Changing a minibinder against a DUF3768 domain

An arginine on a target helix, met by a cluster of binder acids, is the most distinctive residue of this site on a DUF3768 domain-containing protein from Myxococcia. All structures and binding changes described here came from computer prediction, not from laboratory measurement.

Target sequence: MSPTEKIAHLNDKARKGLLPGSTKVLLTREVTALPEDVLERLVGAVKTFDAFSEENDPYGERDFGAVELEGERYFWKIDYYDRSLRFGAEDPSDTTETVRVLTLMHASEY

Starting binder, 94 residues: NKFEELVEMVMEIRDEALDMIEESGSDIVSLDEVEDLLEEKFEELAEYVSSEEELKEVVREVFRRRGIRSSIEDASLSALGHFNNVMLKAYERR

Predicted structure:
């Protein structure tokens, strides 16, 4: 398995909530403000996302996507940090020294 | 010098925000209060910043020193970009 595919596989797991202890989910202000049922549907759409293409995932890490939910657009993005969260991770494939930060945001928060 | 002082200030502000996230003890964290902190601290920082371009250069230097893969030009595609957007919006409001 290539280094990139290993990273992408871990990102799939993190997005699906399958890497407890090495994934932290951040909800931006607009996402936090969503009604609970809408947030649950957003999280579900992120977990089931599979619309990767060469155009939106050119490096094959599967670390970003956009979802449409009830007329609104949201983004999800995975970033790799060390355990302190202060520095970028040295090796995103090392889950013992990498924290994956999954951020959910409304498109307007760019 | 002024640039170095700004870099140190931005690093301190970001570290405080990250401490709030880590101290929550949760795997799922709302950024609502973190965004309040970022807005307040960056409003104070804006008193020392000469232009939006200077602030962007400061943030870019912080990312480089911390080994963070994102850049300010790619801000819309990362969690680090979200912190930058909050910072820039706070600067614009003054």
């Amino acid at each position: 398995m290539s280094p990139t595919e290993k990273i992408a596989h871990l990102n799939d797991k993190a997005r699906k909530g399958l890497l407890p202890g090495s994934t932290k989910v951040l909800l931006t202000r607009e996402v936090t403000a969503l009604p609970e049922d809408v947030l649950e549907r957003l999280v579900g759409a992120v977990k089931t996302f599979d619309a990767f293409s060469e155009e939106n995932d050119p490096y094959g890490e599967r670390d970003f996507g956009a979802v449409e939910l009830e007329g609104e657009r949201y983004f999800w993005k995975i970033d790799y940090y060390d355990r302190s969260l202060r520095f970028g991770a040295e090796d995103p494939s090392d889950t013992t020294e990498t924290v994956r930060v999954l951020t959910l945001m409304h498109a307007s928060e760019y | 010098n002024k640039f170095e002082e700004l870099v140190e200030m931005v690093m301190e502000i970001r570290d405080e925000a990250l401490d709030m996230i880590e101290e929550s003890g949760s795997d799922i964290v709302s950024l609502d209060e973190v965004e309040d902190l970022l807005e307040e601290k960056f409003e104070e920082l804006a008193e020392y910043v000469s232009s939006e371009e200077e602030l962007k250069e400061v943030v870019r230097e912080v990312f480089r020193r911390r080994g963070i893969r994102s850049s300010i030009e790619d801000a819309s595609l990362s969690a680090l970009g979200h912190f930058n957007n909050v910072m820039l919006k706070a600067y614009e409001r003054r």

That arginine was the target's R29. Beside it, binder residues 27 to 31 paired with the target strand running from V25 to L27. The binder's first and third helices held the target loop around R86, and its last two reached the target's sheet. Each design was compared with the parent sequence, meaning the best so far. Changed residues always belong to the binder.

The first design was D32G/R65Y/R69M. D32 had formed a salt bridge with target R29, R65 had grazed target F87, and R69 had paired with target E61. Predicted affinity fell sharply. G32 hardly reached R29, and the other two had no stable partner, so losing two salt bridges together may explain the drop.

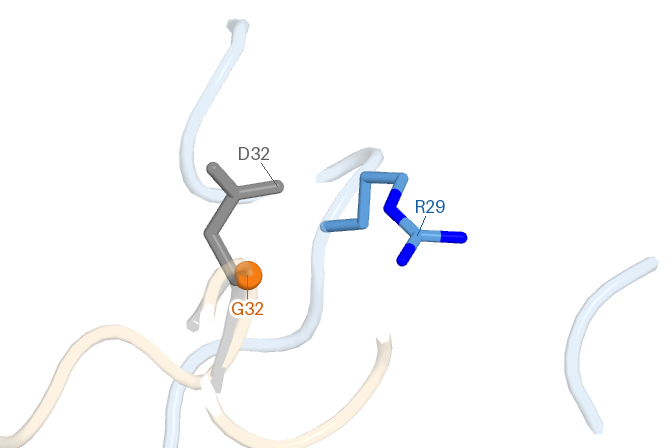
D32G beside target R29, with the old side chain gray, the new one orange and target residues blue. Only one of the repeated predictions is pictured each time, with dashes for its possible hydrogen bonds; some don't hold up in repeat predictions, and the text doesn't count them.

In E35K/R69S/N85Y, the changes replaced an acid lying against target R29, the partner of target E61, and a hydrogen bond to the backbone of target E109. The modelled interaction became much weaker. Y85 met target Y110, but S69 lost contact and K35 put a positive charge beside R29, probably repelling it.

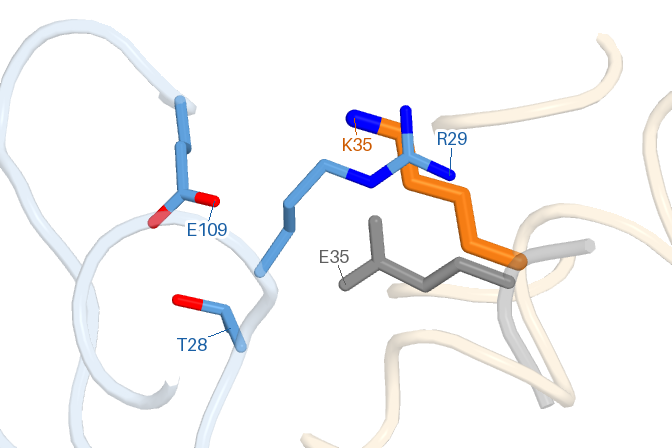
E35K with target T28, R29 and E109.

Next came D36Y/G67L/A79L. D36 had bridged to target R29, while G67 and A79 had only brushed the target. Predicted affinity fell. L67 rested on target F87 and L79 on target L26 and Y81, but this added packing apparently did not offset the lost salt bridge.

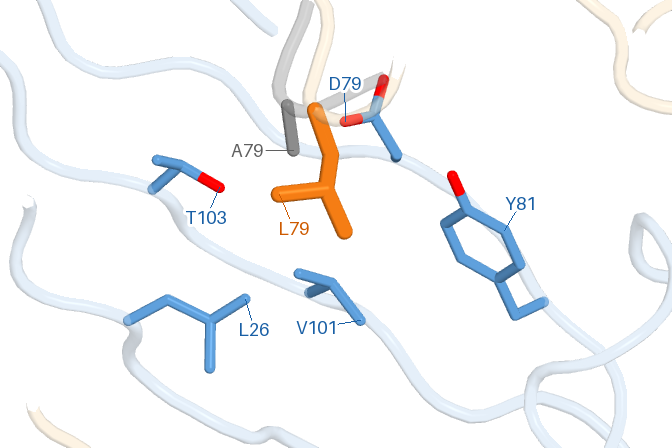
A79L with target L26, D79, Y81, V101 and T103.

L18M/V29R altered a leucine against target L85 and R86, and a valine in the paired strand against target K24 and L26. Predicted affinity dropped steeply, and the model could not place the binder reliably. An arginine may be ill suited to a spot between a lysine and a leucine, though the methionine could share the blame.

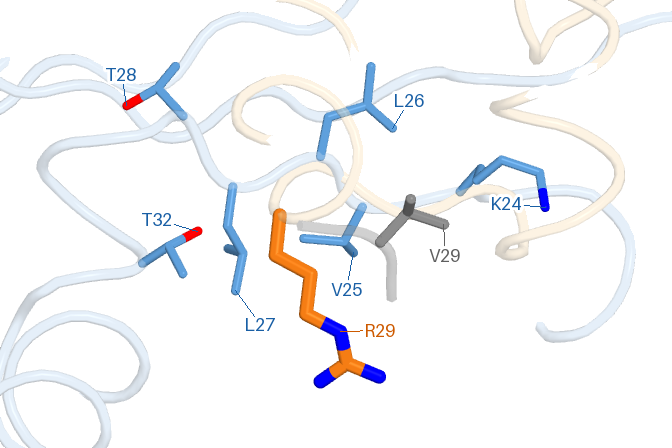
V29R overlaid on the parent's pose, with target K24 to T28 and T32.

D15I/E39R/R69Q replaced three salt-bridge partners, those of target R86, R29 and E61 respectively. The modelled interaction weakened. I15 still lay against R86 without complementing its charge, R39 brought a like charge near R29, and Q69 lost contact. Poorer charge matching was the likely cause.

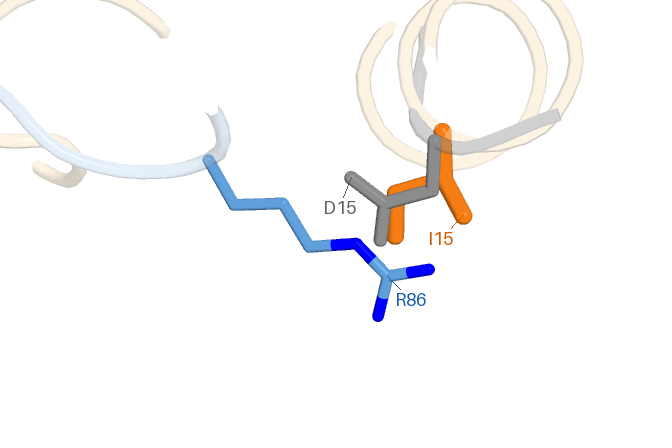
D15I beside target R86.

In D32L/A75M/L80V, the old residues had bridged to target R29, grazed target Y110 and leaned on target Y81. Predicted affinity held steady. M75 had no stable contact and V80 stayed on Y81. L32 lay along R29 while binder E35 picked up a salt bridge to it, suggesting that position 32 did not need an acid.

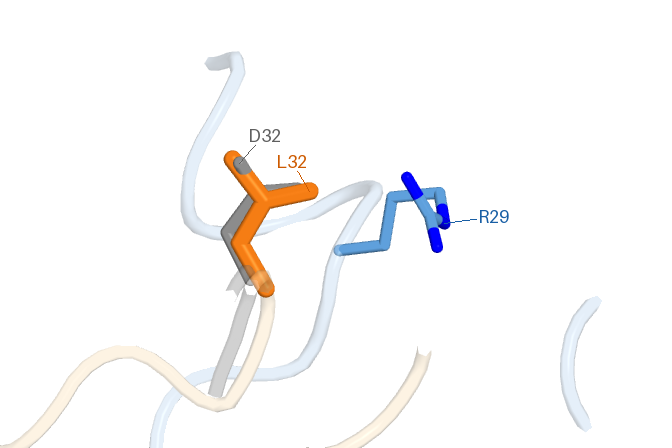
D32L beside target R29.

R14H/D32P changed a residue without lasting target contact and, again, the aspartate paired with target R29. Predicted affinity rose, and this became the parent sequence. H14 remained off the interface. P32 kept the backbone hydrogen bond to R29 and nestled against it and target T32, while binder E35 took up a salt bridge. Proline often suits the start of a helix and may have steadied this one, although it was not tested alone.

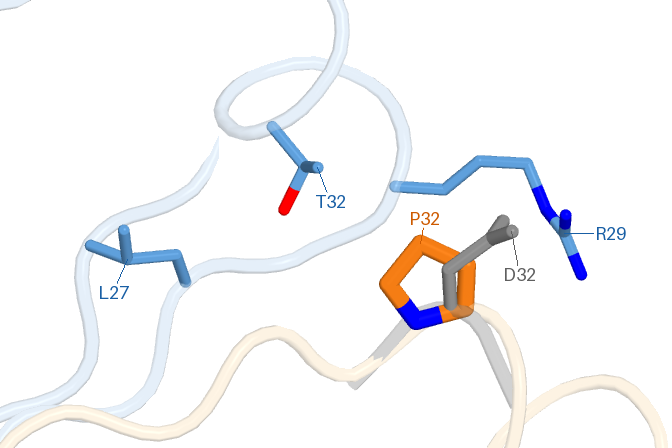
D32P with target L27, R29 and T32.

The next design was L77M/L80E/K89D. L77 had sat among target F64, F75, K77, M105 and Y110, while L80 and K89 had hydrogen-bonded to target Y81 and S108. The modelled interaction got weaker. M77 kept only the aromatic neighbours, D89 lost contact, and E80 bonded to Y81 but approached target D79. Looser packing and repulsion between acids may both have contributed.

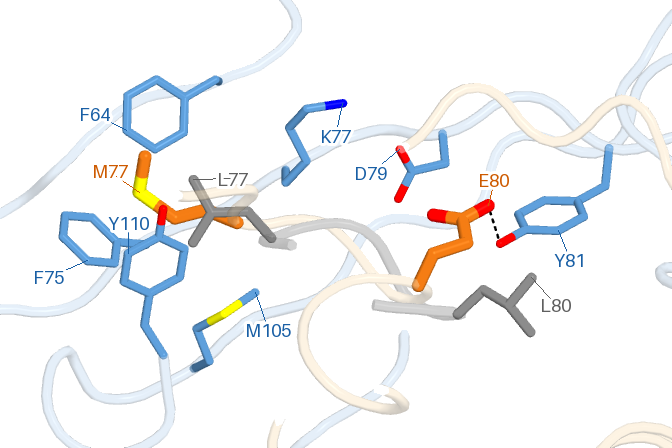
L77M and L80E with target F64, F75, K77, D79, Y81, M105 and Y110.

E35V/A79K replaced an acid now bridging to target R29 and an alanine whose backbone bonded to target D79. Predicted affinity declined. V35 scarcely met R29, and K79 lay among target L26, Y81 and V101. Losing a salt bridge while placing a charge in hydrophobic surroundings was probably costly.

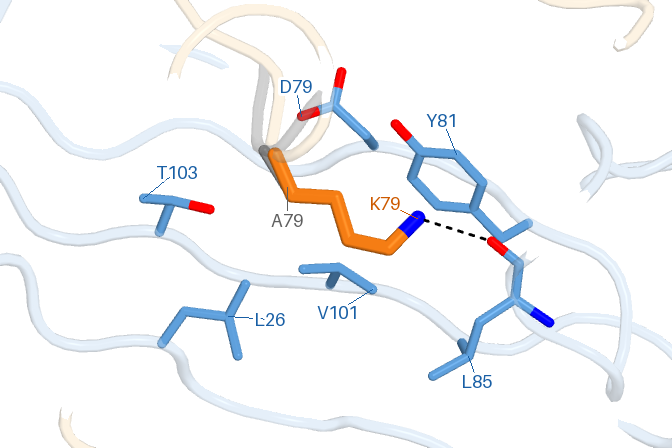
A79K with target L26, D79, Y81, L85, V101 and T103.

In V59F/D74Q/S78G, V59 had been away from the interface, D74 had grazed target K77, and S78 had rested on target D79. The modelled interaction grew stronger, and all three changes joined the parent sequence. F59 made no lasting target contact, and Q74 and G78 made only faint ones, so contacts do not explain the gain. One possibility is that removing an acid near target D63 eased repulsion.

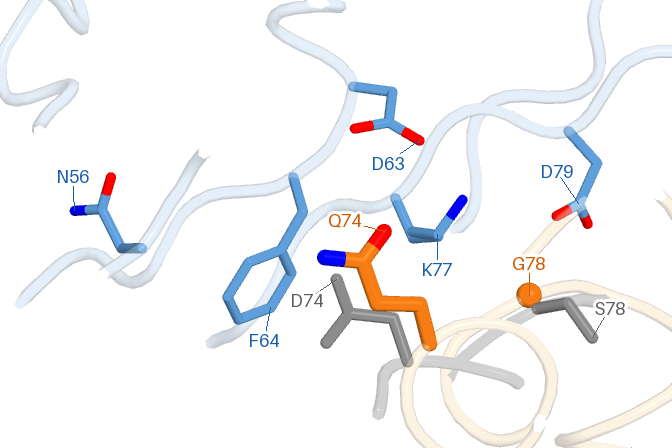
S78G and D74Q with target N56, D63, F64, K77 and D79.

D15E/S70K changed a partner of target R86 and a serine hydrogen-bonded to target K77. Predicted affinity was essentially unchanged, and the parent stayed. E15 preserved its salt bridge and K70 added bridges to target E61 and D63. Exposed ion pairs often gain little because they compete with water.

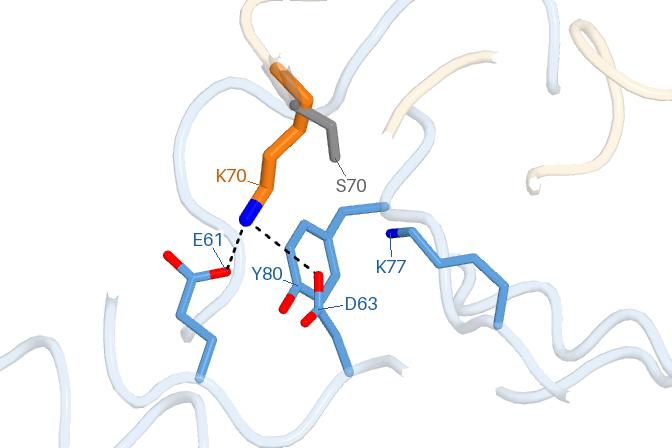
S70K with target E61, D63, K77 and Y80.

S70Q/A79H/K89I involved residues hydrogen-bonded to target K77, D79 and S108 respectively. Predicted affinity fell. The first two bonds survived, but I89 lost contact and H79 pressed against target L26, Y81 and V101. The missing bond or a polar ring in that hydrophobic patch could be responsible.

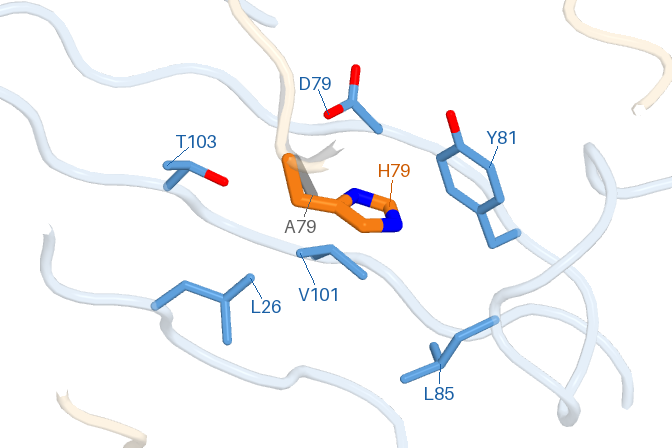
A79H with target L26, D79, Y81, L85, V101 and T103.

Then came S26P/L31N/R66K. S26 had a backbone hydrogen bond to target K24, L31 had covered target L26 to T28, and R66 had lain on target F87. The modelled interaction weakened greatly. P26 lost its bond, N31 lost side-chain contact with target L27, and K66 kept its backbone bonds but left F87. A polar residue probably sealed the paired strands less well than leucine, though any of these losses could matter.

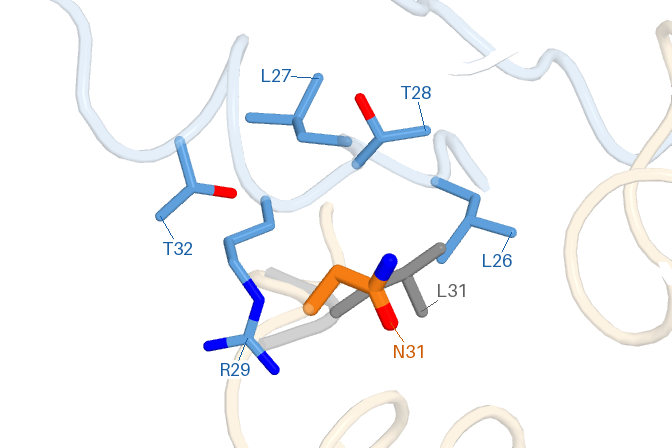
L31N with target L26 to R29 and T32.

I21Q/R66E changed an isoleucine against target K24 and L26, and the arginine holding the target's R86 to G88 loop. Predicted affinity plunged, and no dependable binding arrangement emerged. An acid near R86 might seem attractive, but the change may have cost the stacking on F87, while glutamine removed hydrophobic cover from L26.

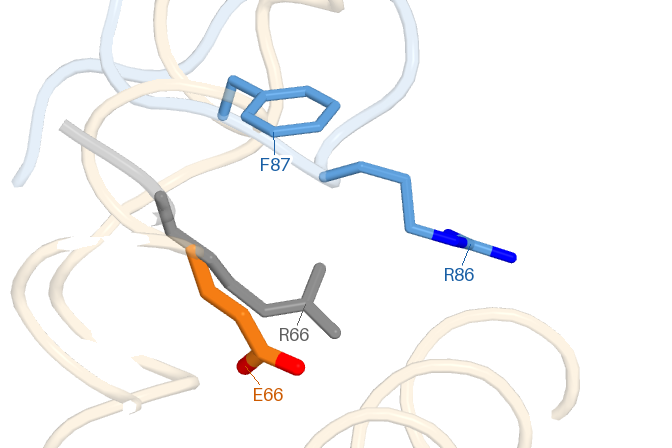
R66E overlaid on the parent's pose, with target R86 and F87.

S71N/V86I altered two residues without stable target contacts. The modelled interaction stayed about the same. N71 only skimmed target Y59 and I86 remained clear of the target, consistent with peripheral positions tolerating conservative changes.

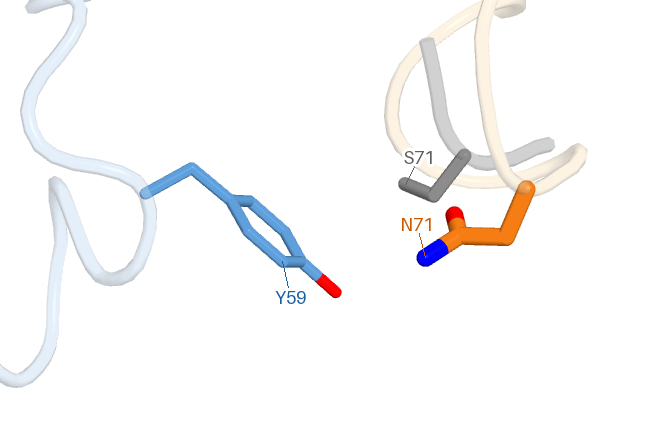
S71N near target Y59.

In L18V/A79M, L18 had touched target L85 and R86, and A79 had bonded to target D79. Predicted affinity hardly moved. V18 kept only L85, while M79 retained the bond and reached target L26, Y81 and V101. A small loss and a small gain may have cancelled.

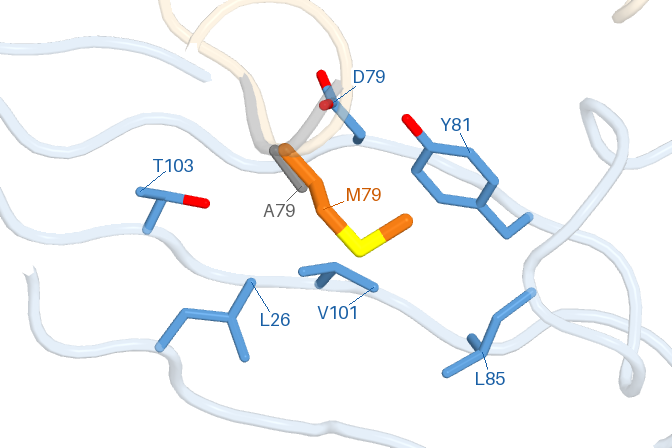
A79M with target L26, D79, Y81, L85, V101 and T103.

S70V/K89R replaced the hydrogen-bond partners of target K77 and S108. There was no clear change in predicted affinity. V70 lost contact, while R89 bonded to the backbone of target E109. The serine's bond thus seemed dispensable, and either basic residue seemed to serve at 89.

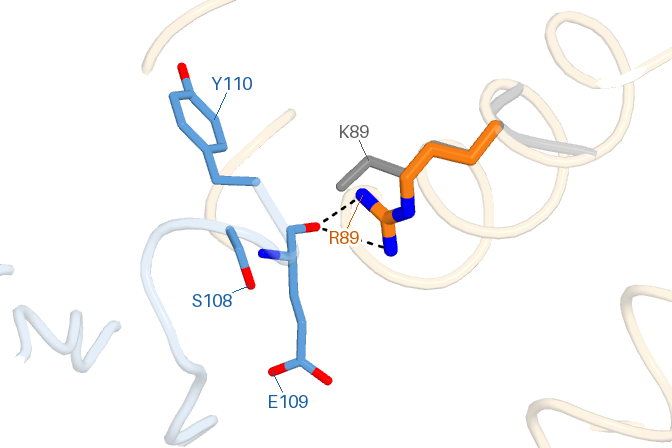
K89R with target S108, E109 and Y110.

L18V/L77Y/A79F changed the leucine on target L85 and R86, the leucine in the target's aromatic cluster, and the alanine bonded to target D79. The modelled interaction remained level. V18 and Y77 kept their predecessors' neighbours, and F79 spread over target L26, Y81, L85 and V101. There was evidently room for rings, but more contact brought no predicted benefit.

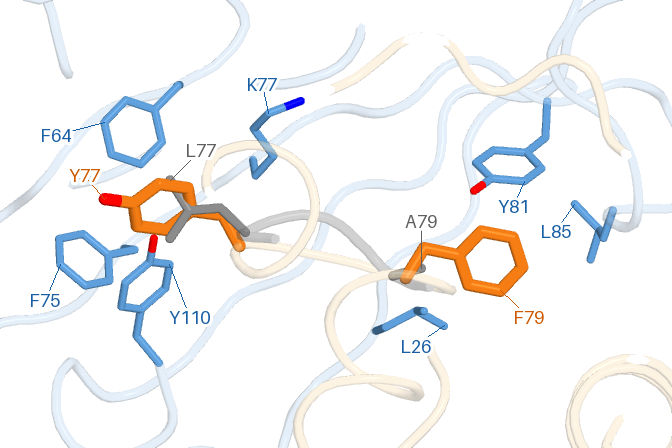
L77Y and A79F with target L26, F64, F75, K77, Y81, L85 and Y110.

The best design overall carried R14H/D32P/V59F/D74Q/S78G. Its predicted affinity was far above that of the start, and its interface was modelled with confidence.

Final sequence: NKFEELVEMVMEIHDEALDMIEESGSDIVSLPEVEDLLEEKFEELAEYVSSEEELKEVFREVFRRRGIRSSIEQASLGALGHFNNVMLKAYERR

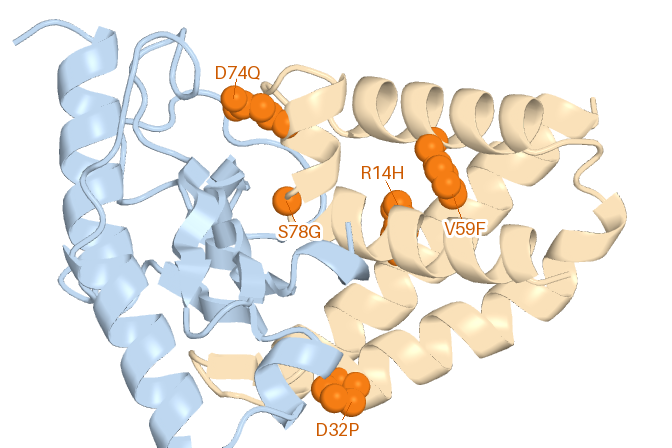
The final complex, with the target pale blue, the binder pale orange and the changed side chains as orange spheres.

The predictions favor a binder that pairs its residues 27 to 31 with the target's V25 to L27 strand and covers it with hydrophobic side chains at 21, 29 and 31. They favor proline at 32 and acids at 35 and 36 around target R29, acids at 15 and 19 facing target R86, and arginine at 66 over target F87. Leucine or tyrosine suited binder position 77, and a basic residue suited 89. Alanine sufficed at 79, where no larger residue came with a gain. The glutamine at 74 and glycine at 78 are worth keeping, although their roles remain unclear. Since changes came in groups, individual assignments are inferences, but the predictions argue against positive charges near target R29, polar replacements for the hydrophobic residues along the paired strands, and giving up several salt bridges at once.